The target is a POTRA domain-containing protein from Burkholderiales: MRQTEQMMRQSQMQRSSQMREALPPAMVMSESTLLTVQVFKFSGNQLFTAEQLQSVVAGYANRPLNQHDLKHLTDAVSAAYRQAGWLVQAYIPRQDLSNGEITVQVIESIPPNKSLR

The starting binder is a nanobody (VHH): DVQLVESGGGLVQPGGSLRLSCAASGFTFSSYAMGWFRQAPGKEREFIGAIGSTGDLSFYAVSEWGRFTISRDNSKNTLYLQMNSLRPEDTAVYYCAAARGLYFDNEDDYDYWGQGTLVTVSS

The site combines a strand, target T33 to V37, with neighbouring loops, notably M27 to S32 and R94 to G100. The binder's CDR2 and adjoining framework pair with the strand through backbone hydrogen bonds, while CDR3 lies mainly along target R94 to S98. Numbering is sequential along each chain and follows no antibody scheme.

All structures and binding outcomes here come from a prediction model, and none is measured. Each step makes one or two swaps in the baseline, the best design so far.

## Step 1: Two leucines

What does L57H+L102G do to the binder?

Prediction: Predicted affinity falls sharply, and the baseline stays. Binder L57 in CDR2 rests against target L35, V37 and G100, while L102 in CDR3 touches target S98 and makes backbone hydrogen bonds with D96 and L97. The variant cannot be placed reliably, so its contacts are unknown. A polar ring in a greasy spot, a looser loop, or both may be responsible.

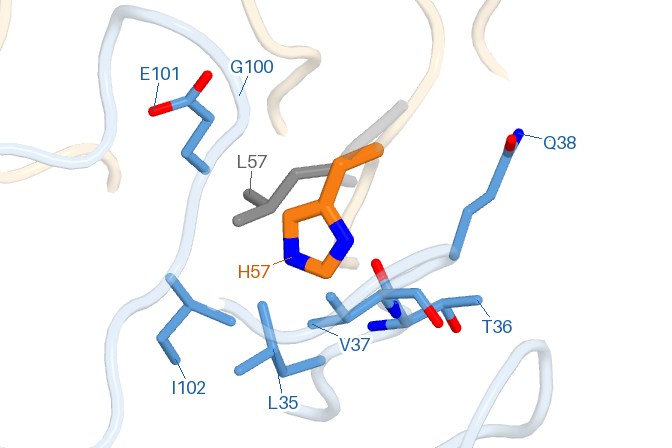
L57H, overlaid on the earlier pose, with the old side chain gray, the new one orange, and target L35 to Q38 and G100 to I102 blue. Dashes in these pictures mark polar contacts in a single prediction; some don't hold up in repeat predictions, and the text doesn't count them.

## Step 2: A ring at 99

How does the binder take A99Y in CDR3?

Prediction: The swap is predicted to be harmless, but is not kept. Binder A99 only grazes target S98, and the tyrosine finds no lasting partner. Binder R100 and L102 lose backbone hydrogen bonds to the target, perhaps offset by new contacts from F47, S53 and W65.

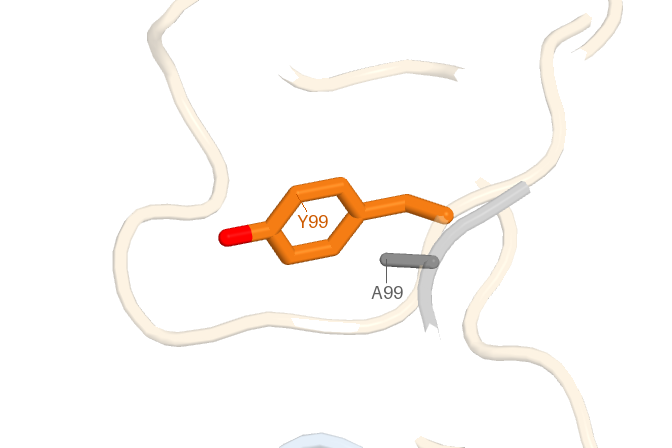
A99Y, with no target residue near enough to draw.

## Step 3: An acid in CDR3

What follows from G101E?

Prediction: Predicted affinity rises greatly, and this becomes the baseline. The glycine merely brushes target D96 and S98, whereas the glutamate lies against D96. Both are negatively charged, so the gain probably comes from added packing or a stiffer loop, despite the charge.

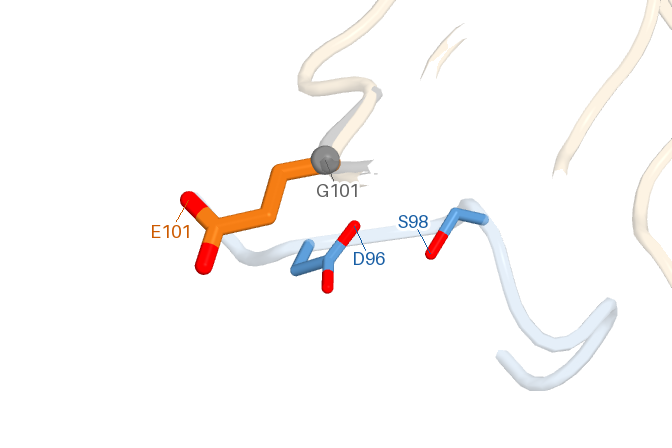
G101E beside target D96 and S98.

## Step 4: Along the strand

How does D56L+F59M in CDR2 fare?

Prediction: The variant is a better predicted binder, and both swaps carry forward. Binder L56 keeps the backbone hydrogen bond to target Q38 and also leans on that residue, which may suit an uncharged side chain. Binder M59 touches target L35 as the phenylalanine does, but misses L97. Neither swap can be credited alone.

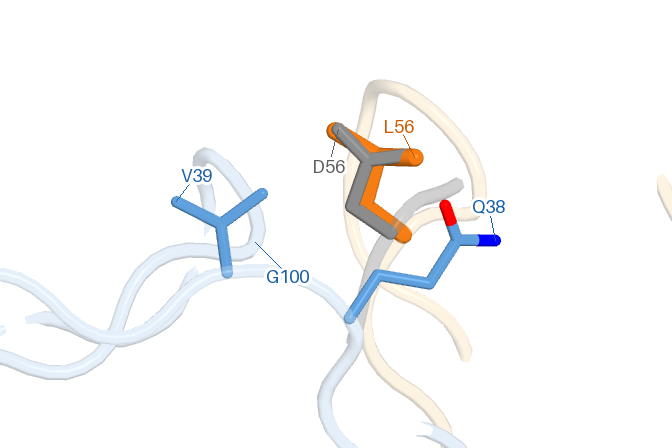
D56L near target Q38, V39 and G100.

## Step 5: Small CDR2 residues

Does G52S+S58T make a difference?

Prediction: The pair is predicted to be helpful and joins the baseline. Binder position 52 goes from skimming target S98 to skimming the whole stretch from L97 to G100. Binder position 58 keeps its backbone hydrogen bond to target T36. These light contacts hardly explain the gain, though replacing glycine may steady CDR2.

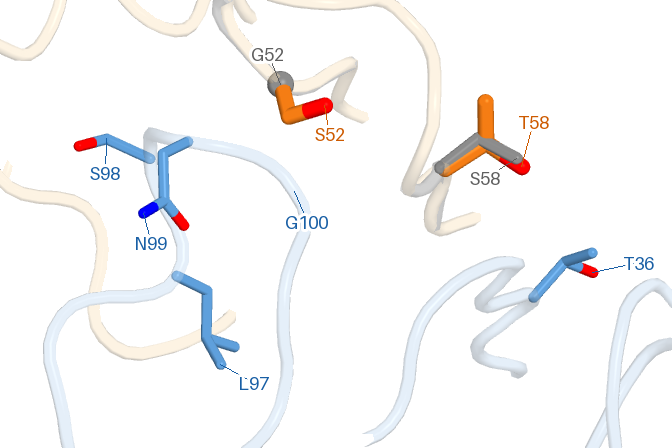
G52S+S58T with target T36 and L97 to G100.

## Step 6: Trading side chains

What happens with L102F+F104L in CDR3?

Prediction: Predicted affinity is about level, so the baseline stands. Binder F102 retains the backbone hydrogen bonds and adds packing against target L97. Position 104 leaves target M29, S30 and T33 for M27, and binder D105 loses its hydrogen bond to target T33. Gains and losses may cancel.

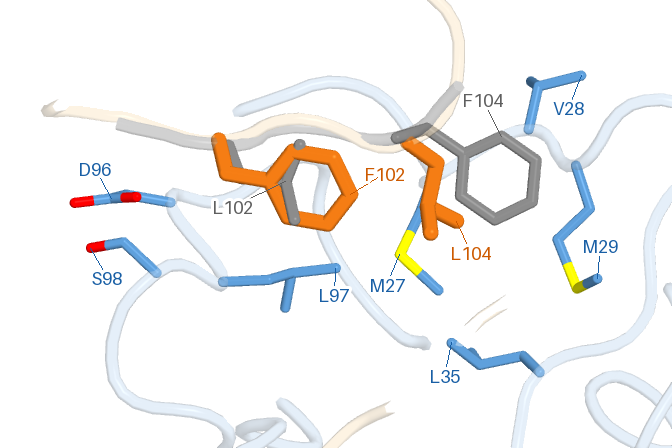
L102F+F104L among target M27 to M29, L35 and D96 to S98.

## Step 7: A ring at 101

What is the effect of E101Y on the binder?

Prediction: It is an equally good predicted binder, or nearly so, and E101 stays. Tyrosine sits against target D96 as glutamate does, without the like charge. That repulsion therefore seems to cost little.

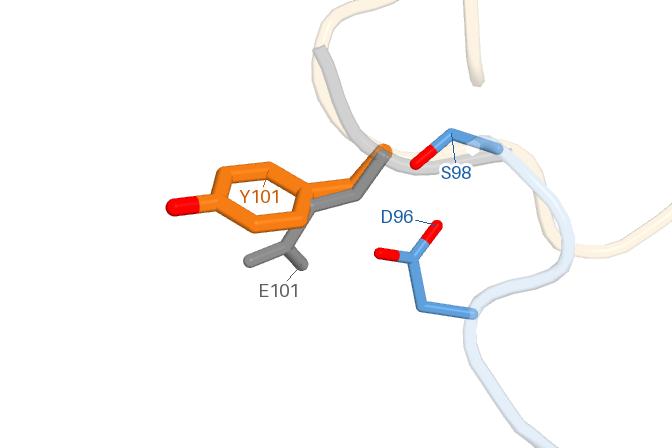
E101Y next to target D96 and S98.

## Step 8: A methyl group

What if T58S restores the binder's original serine?

Prediction: The reversal is predicted to be harmless, and the baseline keeps T58. Either residue bonds to target T36 through the backbone, which needs no methyl group. This points to G52S as the likelier source of the gain in step 5.

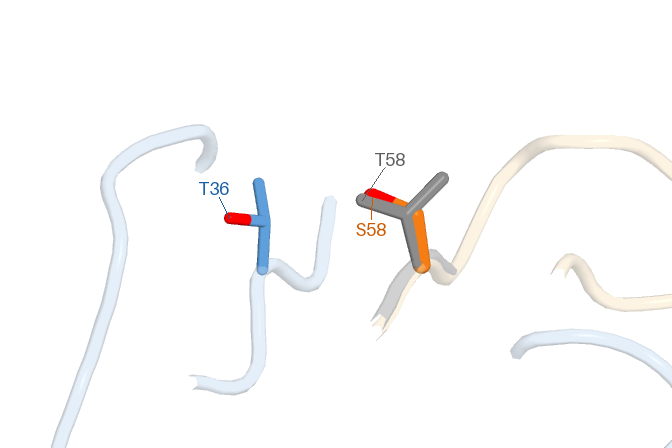
T58S alongside target T36.

## Step 9: Positions 100 and 104

How does CDR3 respond to R100K+F104N?

Prediction: Predicted affinity barely moves, and neither swap is adopted. Binder K100 preserves the backbone hydrogen bond to target S98. Binder N104 gives up the ring's contacts with target M29, S30 and T33 and only brushes V28, suggesting that this packing is dispensable.

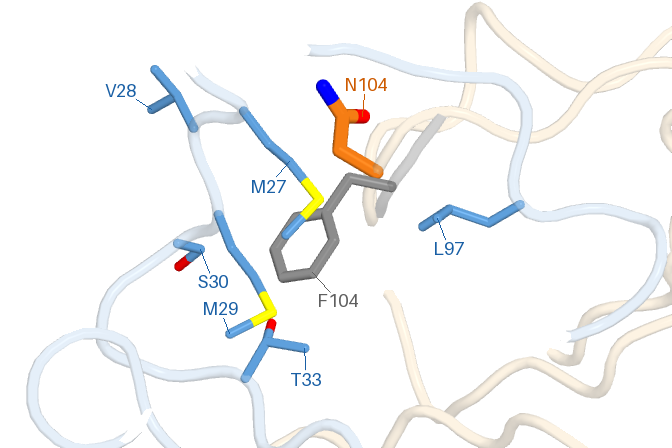
F104N with target M27 to S30, T33 and L97.

## Step 10: Larger CDR2 residues

Where does L56Y+M59R leave the design?

Prediction: It is a comparable predicted binder, and the baseline is unchanged. Binder Y56 holds the contacts with target Q38 and G100 and also reaches V39. Binder R59 still lies on target L35, plausibly through its hydrocarbon stem. Binder F104 loses its packing, again with no evident net cost.

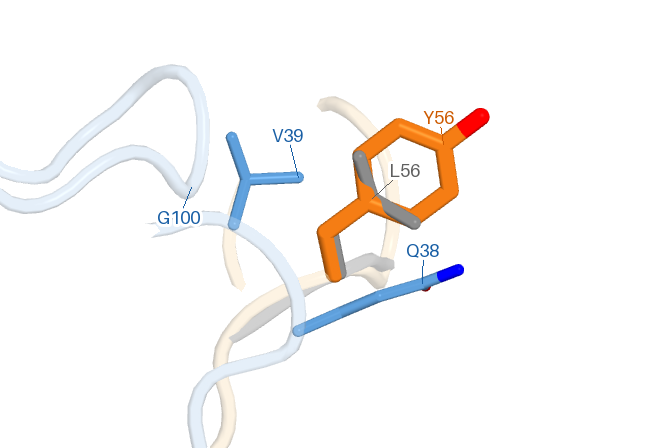
L56Y beside target Q38, V39 and G100.

## Step 11: Smaller residues in two loops

What comes of S52A+Y103S?

Prediction: Together they are predicted to be harmless, though not carried forward. Binder A52 skims the same target loop as the serine. Binder S103 trades tyrosine's packing on target R94, Q95 and D96 for faint contact with M27, Q95 and L97, while binder T54 settles against target N99. The contacts do not clearly explain why the ring can go.

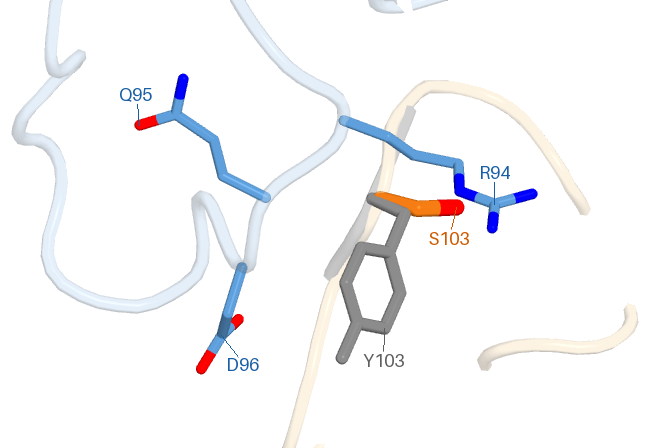
Y103S near target R94, Q95 and D96.

## Step 12: Leucine at 101

Does E101L alter the binder's standing?

Prediction: Predicted affinity holds steady, and E101 remains. Leucine also rests on target D96. Acidic, aromatic and aliphatic residues all serve alike here, so having a side chain appears to matter more than its chemistry.

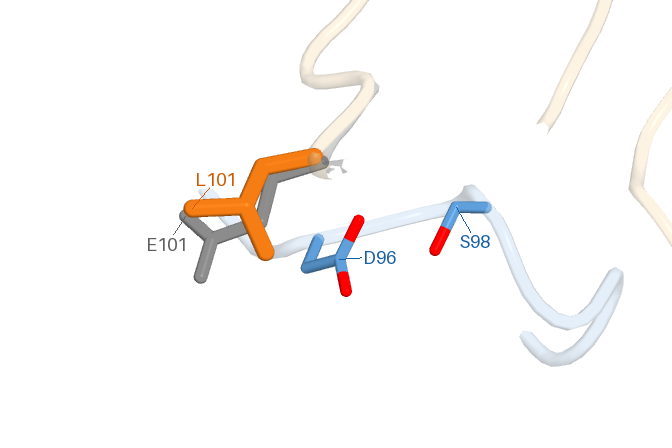
E101L with target D96 and S98.

## Step 13: Two hydroxyl groups

What results from T58I+Y103F?

Prediction: The pair is predicted to be neutral and is set aside. Binder I58 maintains the backbone pairing with target T36 and adds a further hydrogen bond there. Binder F103 covers target R94, Q95 and D96 just as tyrosine does, so neither hydroxyl seems necessary.

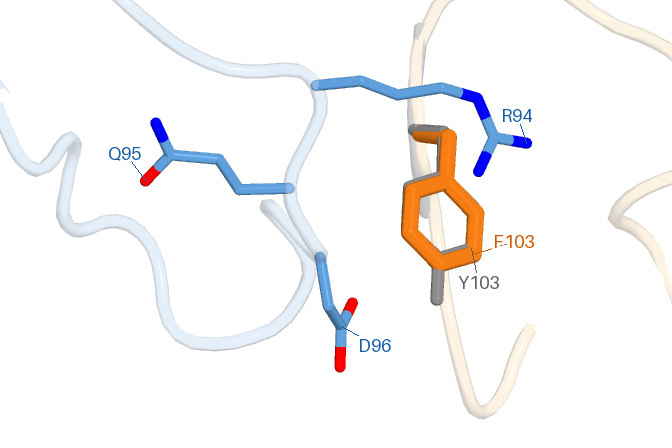
Y103F alongside target R94, Q95 and D96.

## Step 14: Serine at 105

How does D105S in CDR3 compare?

Prediction: Predicted affinity is much the same, and the baseline keeps D105. The aspartate touches target T33 and hydrogen-bonds to it, whereas serine scarcely reaches it. The bond may be worth little because water can satisfy the same groups.

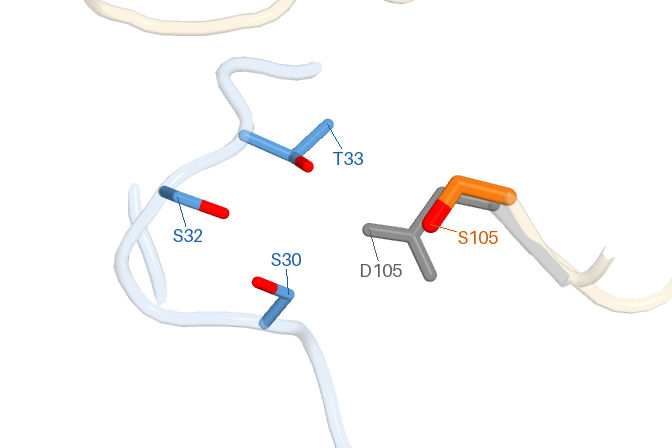
D105S near target S30, S32 and T33.

## Step 15: Glycine at 103

What does Y103G do in CDR3?

Prediction: The swap is predicted to be very harmful and is dropped. Packing on target R94, Q95 and D96 disappears. Binder R100 and L102 also lose backbone hydrogen bonds to target S98 and D96 respectively, and binder A33 parts from S98. Since serine is tolerated here in step 11, glycine's flexibility is a likelier cause than loss of the ring alone.

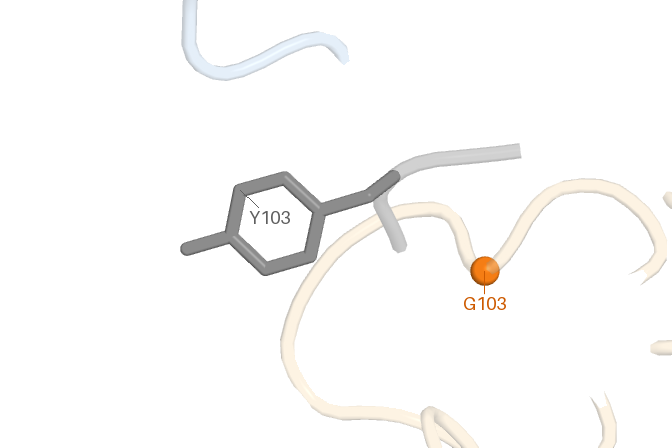
Y103G, with the old binder overlaid on the new pose and no target residue near enough to draw.

## Step 16: Two amides

How does the binder fare with L57Q+E101N?

Prediction: It is a far poorer predicted binder, so the baseline stays. Binder L57 nestles among target L35, V37, L97, G100 and I102. Glutamine gains a hydrogen bond to the backbone of target L97 but loses packing against L97 and I102. Binder N101 still touches target D96 and adds a hydrogen bond. Given the tolerance at 101, a polar amide in the hydrophobic patch is the likelier cause, although L57Q is not tested alone.

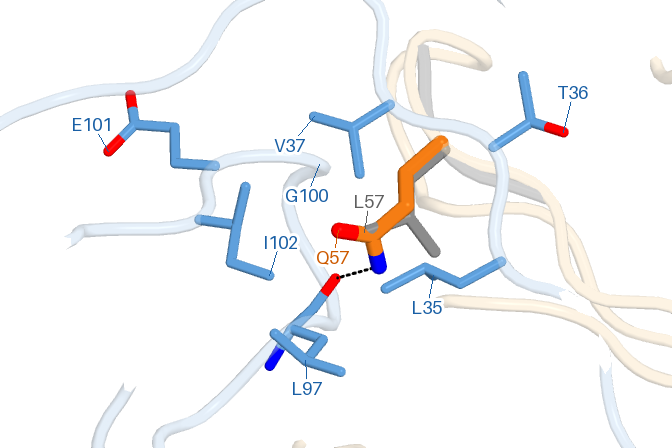
L57Q amid target L35 to V37, L97 and G100 to I102.

## What the target wants

The best design overall comes from step 5 and carries G52S+D56L+S58T+F59M+G101E: DVQLVESGGGLVQPGGSLRLSCAASGFTFSSYAMGWFRQAPGKEREFIGAISSTGLLTMYAVSEWGRFTISRDNSKNTLYLQMNSLRPEDTAVYYCAAARELYFDNEDDYDYWGQGTLVTVSS

Its predicted affinity is far above that of the start, and its interface is modelled with confidence.

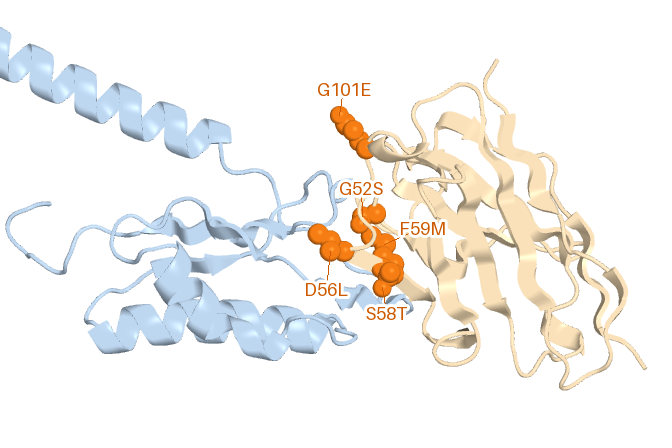
The whole final complex, with the target pale blue, the binder pale orange and side chains that differ from the start as orange spheres.

The predictions favor an interface built on backbone hydrogen bonds. Binder positions 56, 58, 60 and 62 pair with target Q38, T36, L34 and S32, while binder 53, 100 and 102 hold target D96 to S98.

Among binder side chains, they favor leucine at 57, facing the target's hydrophobic L35, V37, L97 and I102. The clearest gain comes from a side chain at binder 101 to meet target D96, whether glutamate, tyrosine or leucine. Paired swaps give less direct support to serine or alanine at binder 52, leucine or tyrosine at 56, and methionine or arginine at 59. Binder positions 58, 104 and 105 are forgiving.

The predictions disfavor glycine at binder 101 and 103. They also suggest avoiding polar residues at 57 and possibly glycine at 102, though those appear only in paired swaps.